A phenylalanine in a loop near the target's N-terminus stood out at this site, an aromatic ring set among arginines, an aspartate, two tryptophans and the cysteine that ends the chain. The target was a bacterial Mth938-like domain-containing protein, and the binder was a 122-residue nanobody. Every structure and outcome here was computed, and none was measured.

Target sequence: MDEVRVGNYRFGEVEVDGRPFRRDLKIVRGRVREGWWRDRGHAVGEADLVDVIEARPAVLVLGTGASGLMRPDPGLEEALAAREIRLEALPSARAVERFNELCREMGAERVALAIHLTC

Starting nanobody: QVQLVESGGGSVQPGGSLRLSCVVSGYTSGLYIMGWFRQVPGKGLEWVSGIITDDGITYYADSVKGRFTISQDNAKNTVYLQMNSLKPEDTAMYYCAAARESRGTGLYEVYWGKGTQVTVSS

Co-folded model of the target and the binder:
Amino acid sequence: MDEVRVGNYRFGEVEVDGRPFRRDLKIVRGRVREGWWRDRGHAVGEADLVDVIEARPAVLVLGTGASGLMRPDPGLEEALAAREIRLEALPSARAVERFNELCREMGAERVALAIHLTC
Amino acid sequence: QVQLVESGGGSVQPGGSLRLSCVVSGYTSGLYIMGWFRQVPGKGLEWVSGIITDDGITYYADSVKGRFTISQDNAKNTVYLQMNSLKPEDTAMYYCAAARESRGTGLYEVYWGKGTQVTVSS
Repeated sequence: MDEVRVGNYRFGEVEVDGRPFRRDLKIVRGRVREGWWRDRGHAVGEADLVDVIEARPAVLVLGTGASGLMRPDPGLEEALAAREIRLEALPSARAVERFNELCREMGAERVALAIHLTC
Repeated sequence: QVQLVESGGGSVQPGGSLRLSCVVSGYTSGLYIMGWFRQVPGKGLEWVSGIITDDGITYYADSVKGRFTISQDNAKNTVYLQMNSLKPEDTAMYYCAAARESRGTGLYEVYWGKGTQVTVSS
């Protein structure tokens, strides 16, 4: 699998392999899944991450918005850990950098991204 | 179709206060986030503060928490940023921003004002 790269994040937009996206998105096993919708816009629960959980990455990087204000639900980190998925929640600009770093270290098949692009 | 007009910038000494206003006009249906960003010349935009217009929930960057207060007046379609205890590091062009998610697509529409300068120096 060729390496996937995420870059040029800014409020409301991100690039994946040079292609711009203006919707929240996930990357699972190196593939973009555009249109990540959550019933509660600033909260994330297991129901928002079913495809990530089924793919069983080693790490999920969660981009929490430009402000870092999107919050994992209580117990989400424990639920992911029970499935051997480590959660790293970061403001979205840093989440992009972290995702690329982890993909270089352990391969894109082992790392997922779920990123919120605004606040 | 959406216009954001900032006002209230100016020059002030360290420790002083300013109040920024952002008036929103045009097609405002569906705007759900309003916030303030700032830019020092040669640097990228830094998020400062935001407010969820429907719920009134407010958020702040760590660098301004406790010193700045965002608020809204829905009757006037206006968002305010009260800036107290200003520091030279707060010197920047301040921009108001709003976002809307396009109906049924999830595509973000981001709108920016022209900015208002804040200068903090002795």

Numbering runs sequentially along each chain, without an antibody scheme. In the starting model, binder framework residues Phe37 and Trp112 joined CDR3 Val110 around that ring, target Phe11, while CDR3 ran alongside target Arg22, Arg23 and Asp24. This design was the first baseline, and each candidate was built from the baseline of the moment and compared with it.

Ala99→Asp + Gly106→Gln, both in CDR3, came out behind in the prediction. The alanine had grazed target Phe11 and Thr118, and the glycine target Arg22 and Arg23. The candidate had no reliable pose; a charge beside the ring or a side chain in place of glycine may have been hard to accommodate.

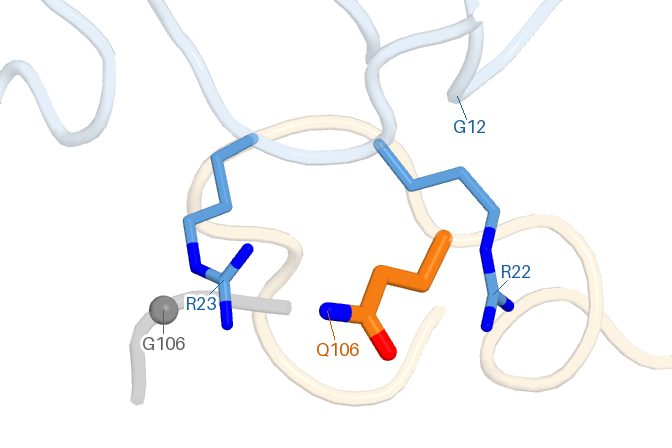
Gly106→Gln laid onto the earlier pose near target Arg22 and Arg23, with the old side chain gray, the new one orange and target residues blue. In every panel, a dashed line is a polar contact in that particular model; the discussion ignores those that don't recur across predictions.

With Thr105→Trp alone, computed binding went down. This CDR3 residue had hydrogen-bonded through its backbone to target Arg23. No dependable pose emerged, perhaps because the bulky indole disturbed the loop.

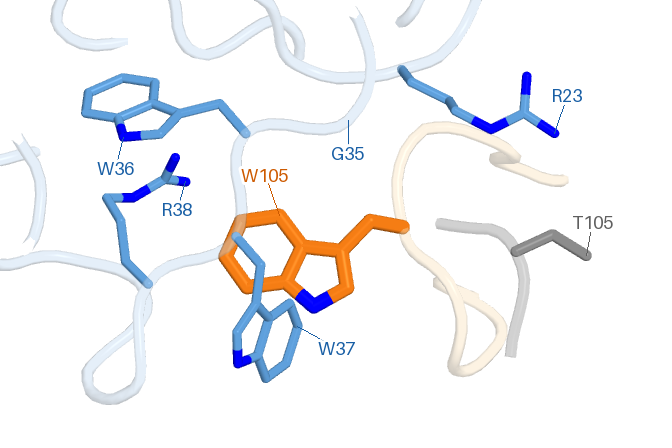
Thr105→Trp laid onto the earlier pose near target Arg23, Trp36 and Trp37.

Tyr59→Phe + Tyr108→Phe was inferior by the score. In CDR2, Tyr59 had rested on target Leu69. In CDR3, Tyr108 had paired backbones with target Arg22, lain against Arg23, Leu117 and Thr118, and hydrogen-bonded to Asp24. The pose became uncertain with both hydroxyls gone, suggesting that at least one mattered.

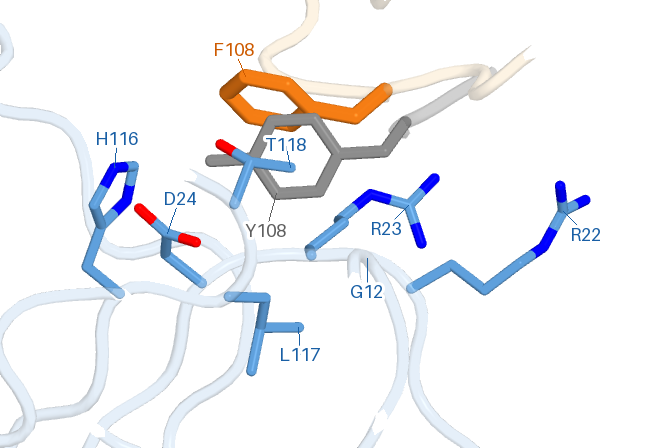
Tyr108→Phe laid onto the earlier pose near target Arg22, Asp24 and Thr118.

The modelled interaction got weaker with Ile33→Trp + Tyr108→Ser, which could not be placed with confidence. Ile33, in CDR1, had touched target Cys119. Tryptophan might have crowded that spot, or serine might have been too short to reach target Asp24.

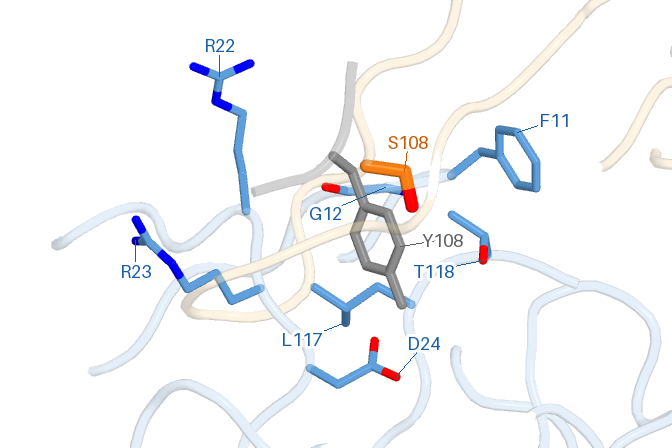
Tyr108→Ser laid onto the earlier pose near target Arg22, Asp24 and Thr118.

Ile33→Val + Tyr59→Arg + Tyr108→Arg fell behind in the prediction. It shortened the side chain on target Cys119 and replaced two contacting rings with positive charges, possibly unwelcome at an arginine-rich site. The pose was too uncertain to tell.

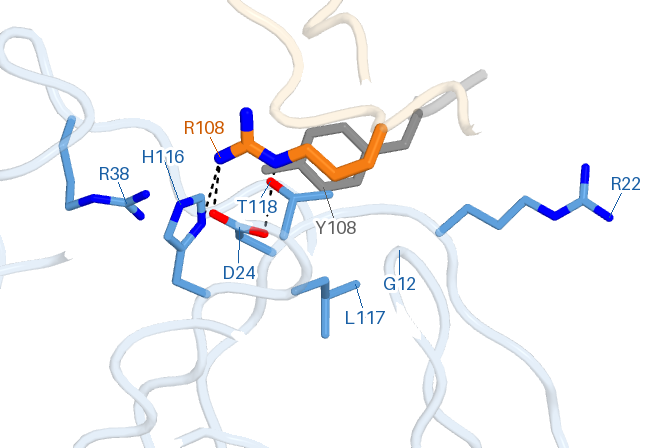
Tyr108→Arg near target Arg22, Asp24 and Arg38.

Computed binding went up with Ile33→Met + Glu101→Gln, which became the baseline. Methionine kept the contact with target Cys119 and also reached Phe11, while binder Tyr108 gained a hydrogen bond to target His116. CDR3 position 101 only brushed target Trp37 before and after. Either extra packing or the removal of a negative charge could have helped.

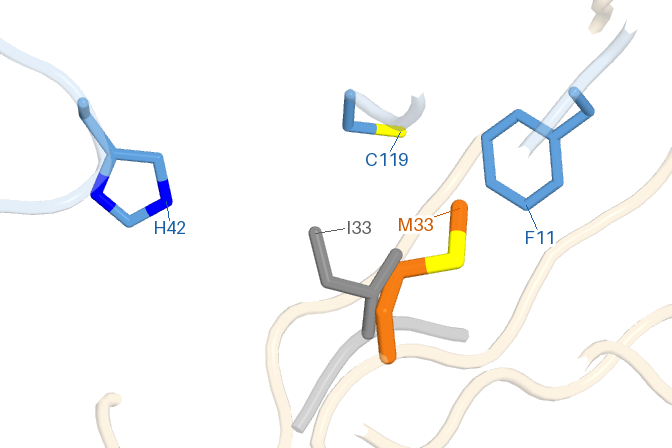
Ile33→Met near target Phe11, His42 and Cys119.

Leu107→Glu + Tyr108→Asn came out behind in the prediction. In CDR3, leucine had leaned on target Arg22 and Arg23, and glutamate formed salt bridges to both. Asparagine gave up most of the tyrosine's packing and its bond to target His116, but hydrogen-bonded to Asp24, Thr118 and the Arg22 backbone. Binder Thr105 lost its bond to target Arg23. Exposed salt bridges often barely repay the cost of shedding water, which may have applied here.

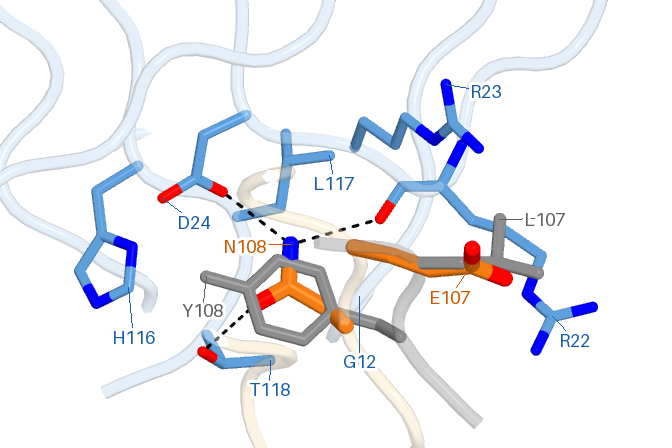
Tyr108→Asn + Leu107→Glu near target Arg22, Arg23, Asp24 and Thr118.

Tyr32→Arg + Met33→Val + Tyr108→Asn was superior by the score and was carried forward. CDR1 loosened: position 32 lost its hydrogen bond to target Thr118, and valine only skimmed Cys119. Asn108 made the same bonds as in the previous candidate, now with Leu107 retained. Binder Ala97 and Ala99 settled on target Phe11 and Thr118 respectively, and binder Gln101 bonded to target Asp24. The smaller residues may have let CDR3 sit closer, though no substitution could be credited alone.

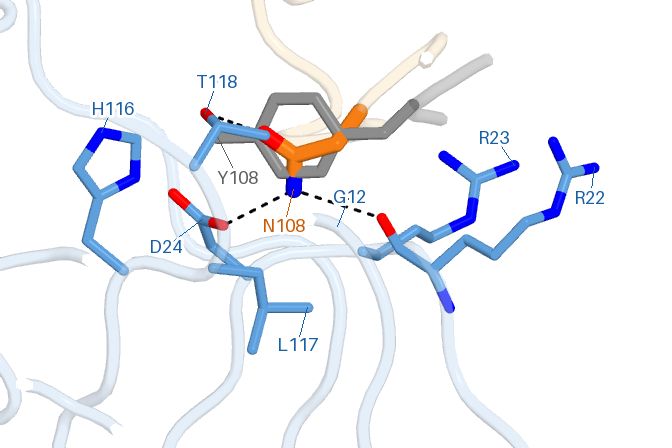
Tyr108→Asn near target Arg22, Asp24 and Thr118.

The modelled interaction got much weaker with Ala99→Glu + Thr105→Ser + Asn108→Leu, and no trustworthy pose remained. Glutamate put a charge where alanine had fitted against target Phe11 and Thr118, serine trimmed the threonine bonded to target Arg23, and leucine could make none of asparagine's side-chain hydrogen bonds.

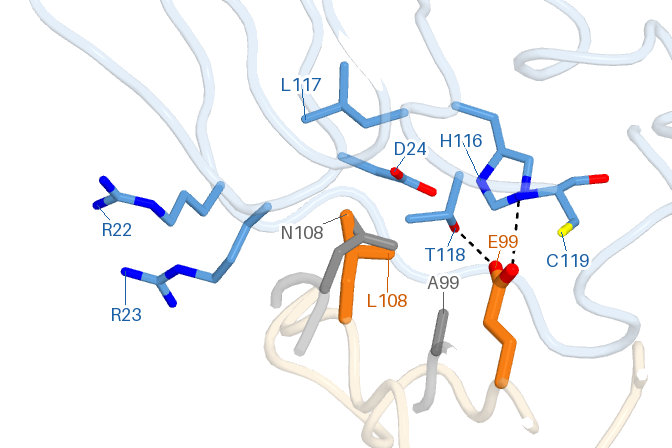
Asn108→Leu + Ala99→Glu near target Arg22, Asp24 and Thr118.

Arg103→Ile, a single CDR3 substitution, was far inferior by the score. Both side chains lay against target Trp37, so the contacts did not explain the drop. Arginine can form a cation–π interaction with an indole, which isoleucine cannot, but that remained a guess.

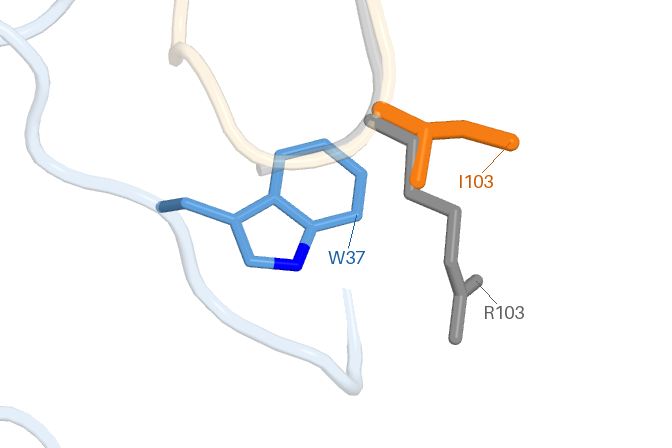
Arg103→Ile beside target Trp37.

Computed binding went down sharply with Gln101→Tyr + Arg103→Leu + Asn108→Trp. Large aromatics replaced both amides that had bonded to target Asp24, and the arginine on target Trp37 was again removed. With no settled pose, these effects could not be separated.

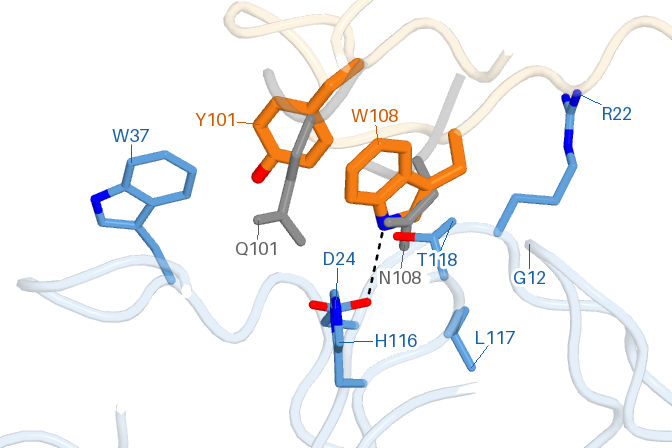
Asn108→Trp + Gln101→Tyr near target Asp24, Trp37 and Thr118.

Tyr59→Gln came out ahead in the prediction and became the baseline. The tyrosine had been touching target Ser67 and Leu69 and bonding to the Cys119 backbone; glutamine kept only Leu69. Elsewhere, binder Ile52 gained packing on target Cys119 and binder Gln101 a hydrogen bond to target Arg38. The slimmer side chain may have allowed a better overall seating.

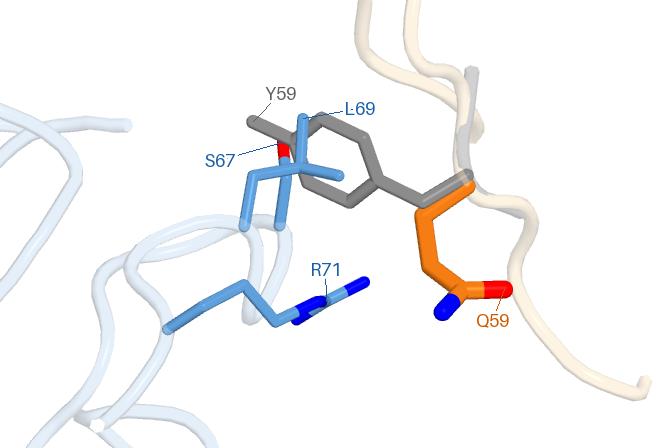
Tyr59→Gln near target Ser67, Leu69 and Arg71, with the old binder laid onto the new pose.

Ile52→Asp + Gln101→Lys + Asn108→Tyr finished far behind in the prediction. In CDR2, aspartate traded packing on target Leu69 and Cys119 for a hydrogen bond to His42. Tyrosine recovered its broad contacts, but lysine lost glutamine's bonds to target Asp24 and Arg38, and binder Gly106 lost its backbone pairing with target Asp24. Those CDR3 losses were a plausible cause.

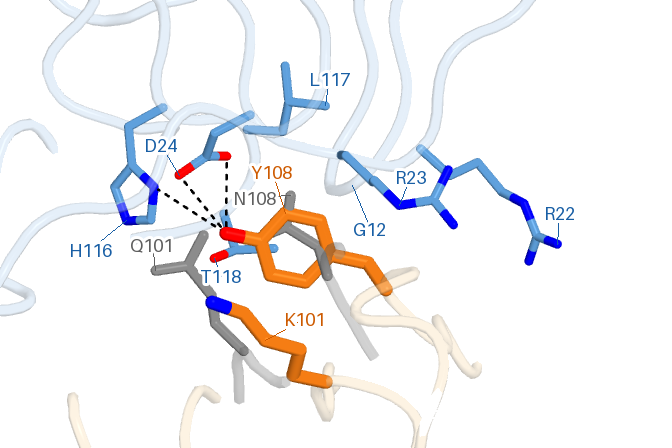
Asn108→Tyr + Gln101→Lys near target Arg22, Asp24 and His116.

With Ala99→Val + Gly104→Ser + Leu107→Gln, the modelled interaction got far weaker and the pose was unresolved. Valine added bulk against target Phe11 and Thr118, serine replaced a flexible CDR3 glycine near target Trp37, and glutamine removed the leucine lying on target Arg22 and Arg23. Any of these might have unsettled the loop.

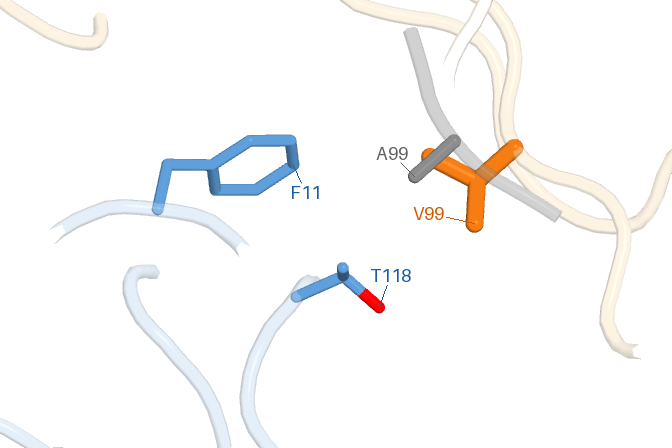
Ala99→Val near target Phe11 and Thr118.

Gln101→Ser + Thr105→Asp + Gly106→Arg lowered computed binding greatly. Serine made no lasting contact, and position 106 lost its backbone pairing with target Asp24. Aspartate kept the bond to target Arg23 and added packing on Gly35 and Trp37. CDR3 found new backbone bonds, but its Asn108 let go of target Asp24 and Thr118, suggesting a less favorable loop arrangement.

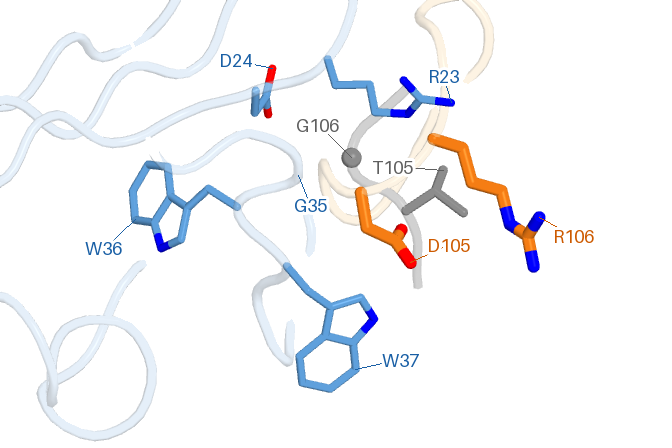
Thr105→Asp + Gly106→Arg near target Arg23, Asp24 and Trp37.

Ile52→Asn + Leu107→Tyr + Val110→Leu was markedly inferior by the score. Asparagine hardly reached target His42 and Leu69 and left Cys119, all of which isoleucine had packed against. Tyrosine stayed on target Arg22 and Arg23, while leucine kept Phe11 and added Gly12. The loss at binder position 52 was the visible cost, though crowding in CDR3 could have contributed.

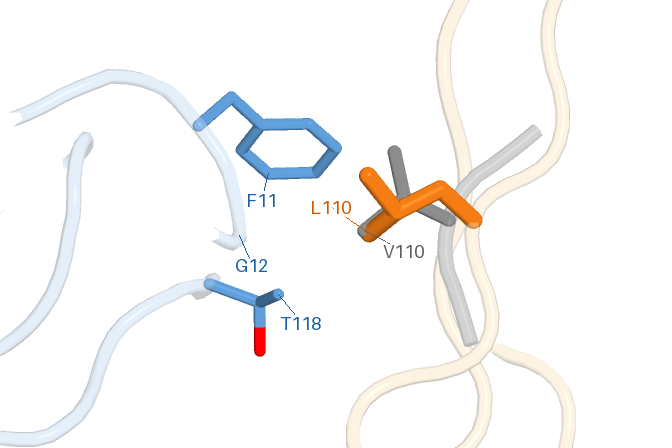
Val110→Leu near target Phe11, Gly12 and Thr118.

The modelled interaction got stronger with Arg32→Glu + Ile52→Asp + Ile57→Thr, which became the baseline. Position 32 went from packing on target Gly41 and Cys119 to only faint contacts. Aspartate again hydrogen-bonded to target His42, this time keeping Leu69, and the CDR2 threonine sat more firmly on Leu69 than isoleucine had. Binder Thr105 added a hydrogen bond to target Arg23. More negative charge may have suited the nearby basic residues, but the three substitutions were not separated.

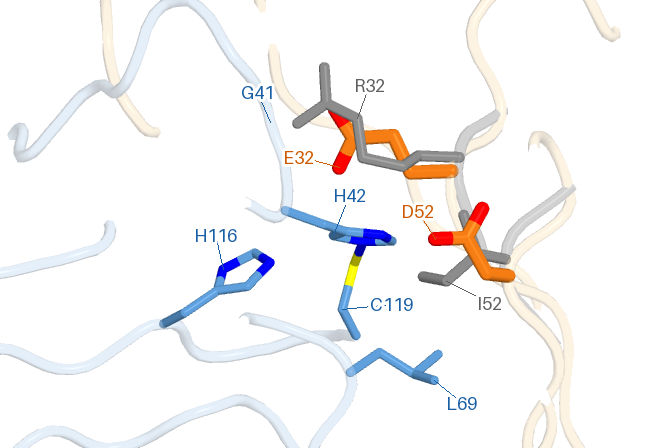
Ile52→Asp + Arg32→Glu near target His42, Leu69 and Cys119.

That candidate was the best overall, far ahead of the start in the prediction and with a confidently modelled interface. It carried Tyr32→Glu + Ile33→Val + Ile52→Asp + Ile57→Thr + Tyr59→Gln + Glu101→Gln + Tyr108→Asn.

Final nanobody: QVQLVESGGGSVQPGGSLRLSCVVSGYTSGLEVMGWFRQVPGKGLEWVSGIDTDDGTTQYADSVKGRFTISQDNAKNTVYLQMNSLKPEDTAMYYCAAARQSRGTGLNEVYWGKGTQVTVSS

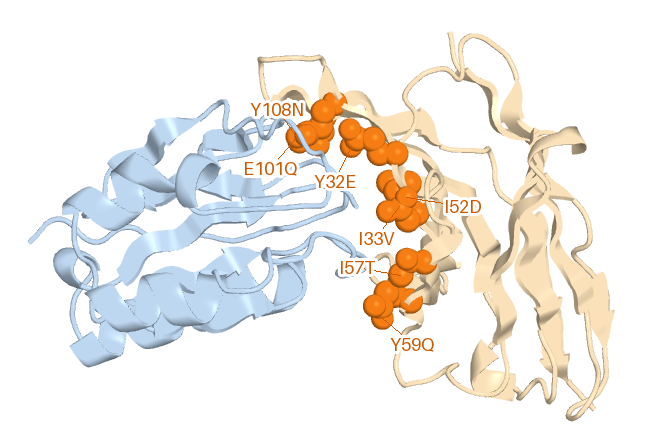
The whole final complex, with the target pale blue, the binder pale orange and side chains that differ from the start as orange spheres.

The predictions favored a nonpolar enclosure for target Phe11, built from binder Val33, Phe37, Ala97, Ala99, Val110 and Trp112. At target Arg22 to Asp24 they favored backbone hydrogen bonds from binder Thr105, Gly106 and Asn108, with Leu107 lying on the arginines. Neutral amides suited binder positions 101 and 108, the first linking target Asp24 with Arg38 and the second Asp24 with Thr118. Arginine was preferred at binder position 103, against target Trp37. In CDR2, the best model used Asp52 to bond with target His42, and the modest polar side chains Thr57 and Gln59 to cover target Leu69.

The predictions argued against tryptophan at binder position 105 and isoleucine at 103, each tested alone. Less certainly, since these came in combinations, they argued against enlarging Ala99, or replacing Gly106, Leu107 or Gln101. Added bulk and salt bridges were no guarantee of predicted gain, and the favored designs kept CDR3's hydrogen bonds to the target's arginine–aspartate loop.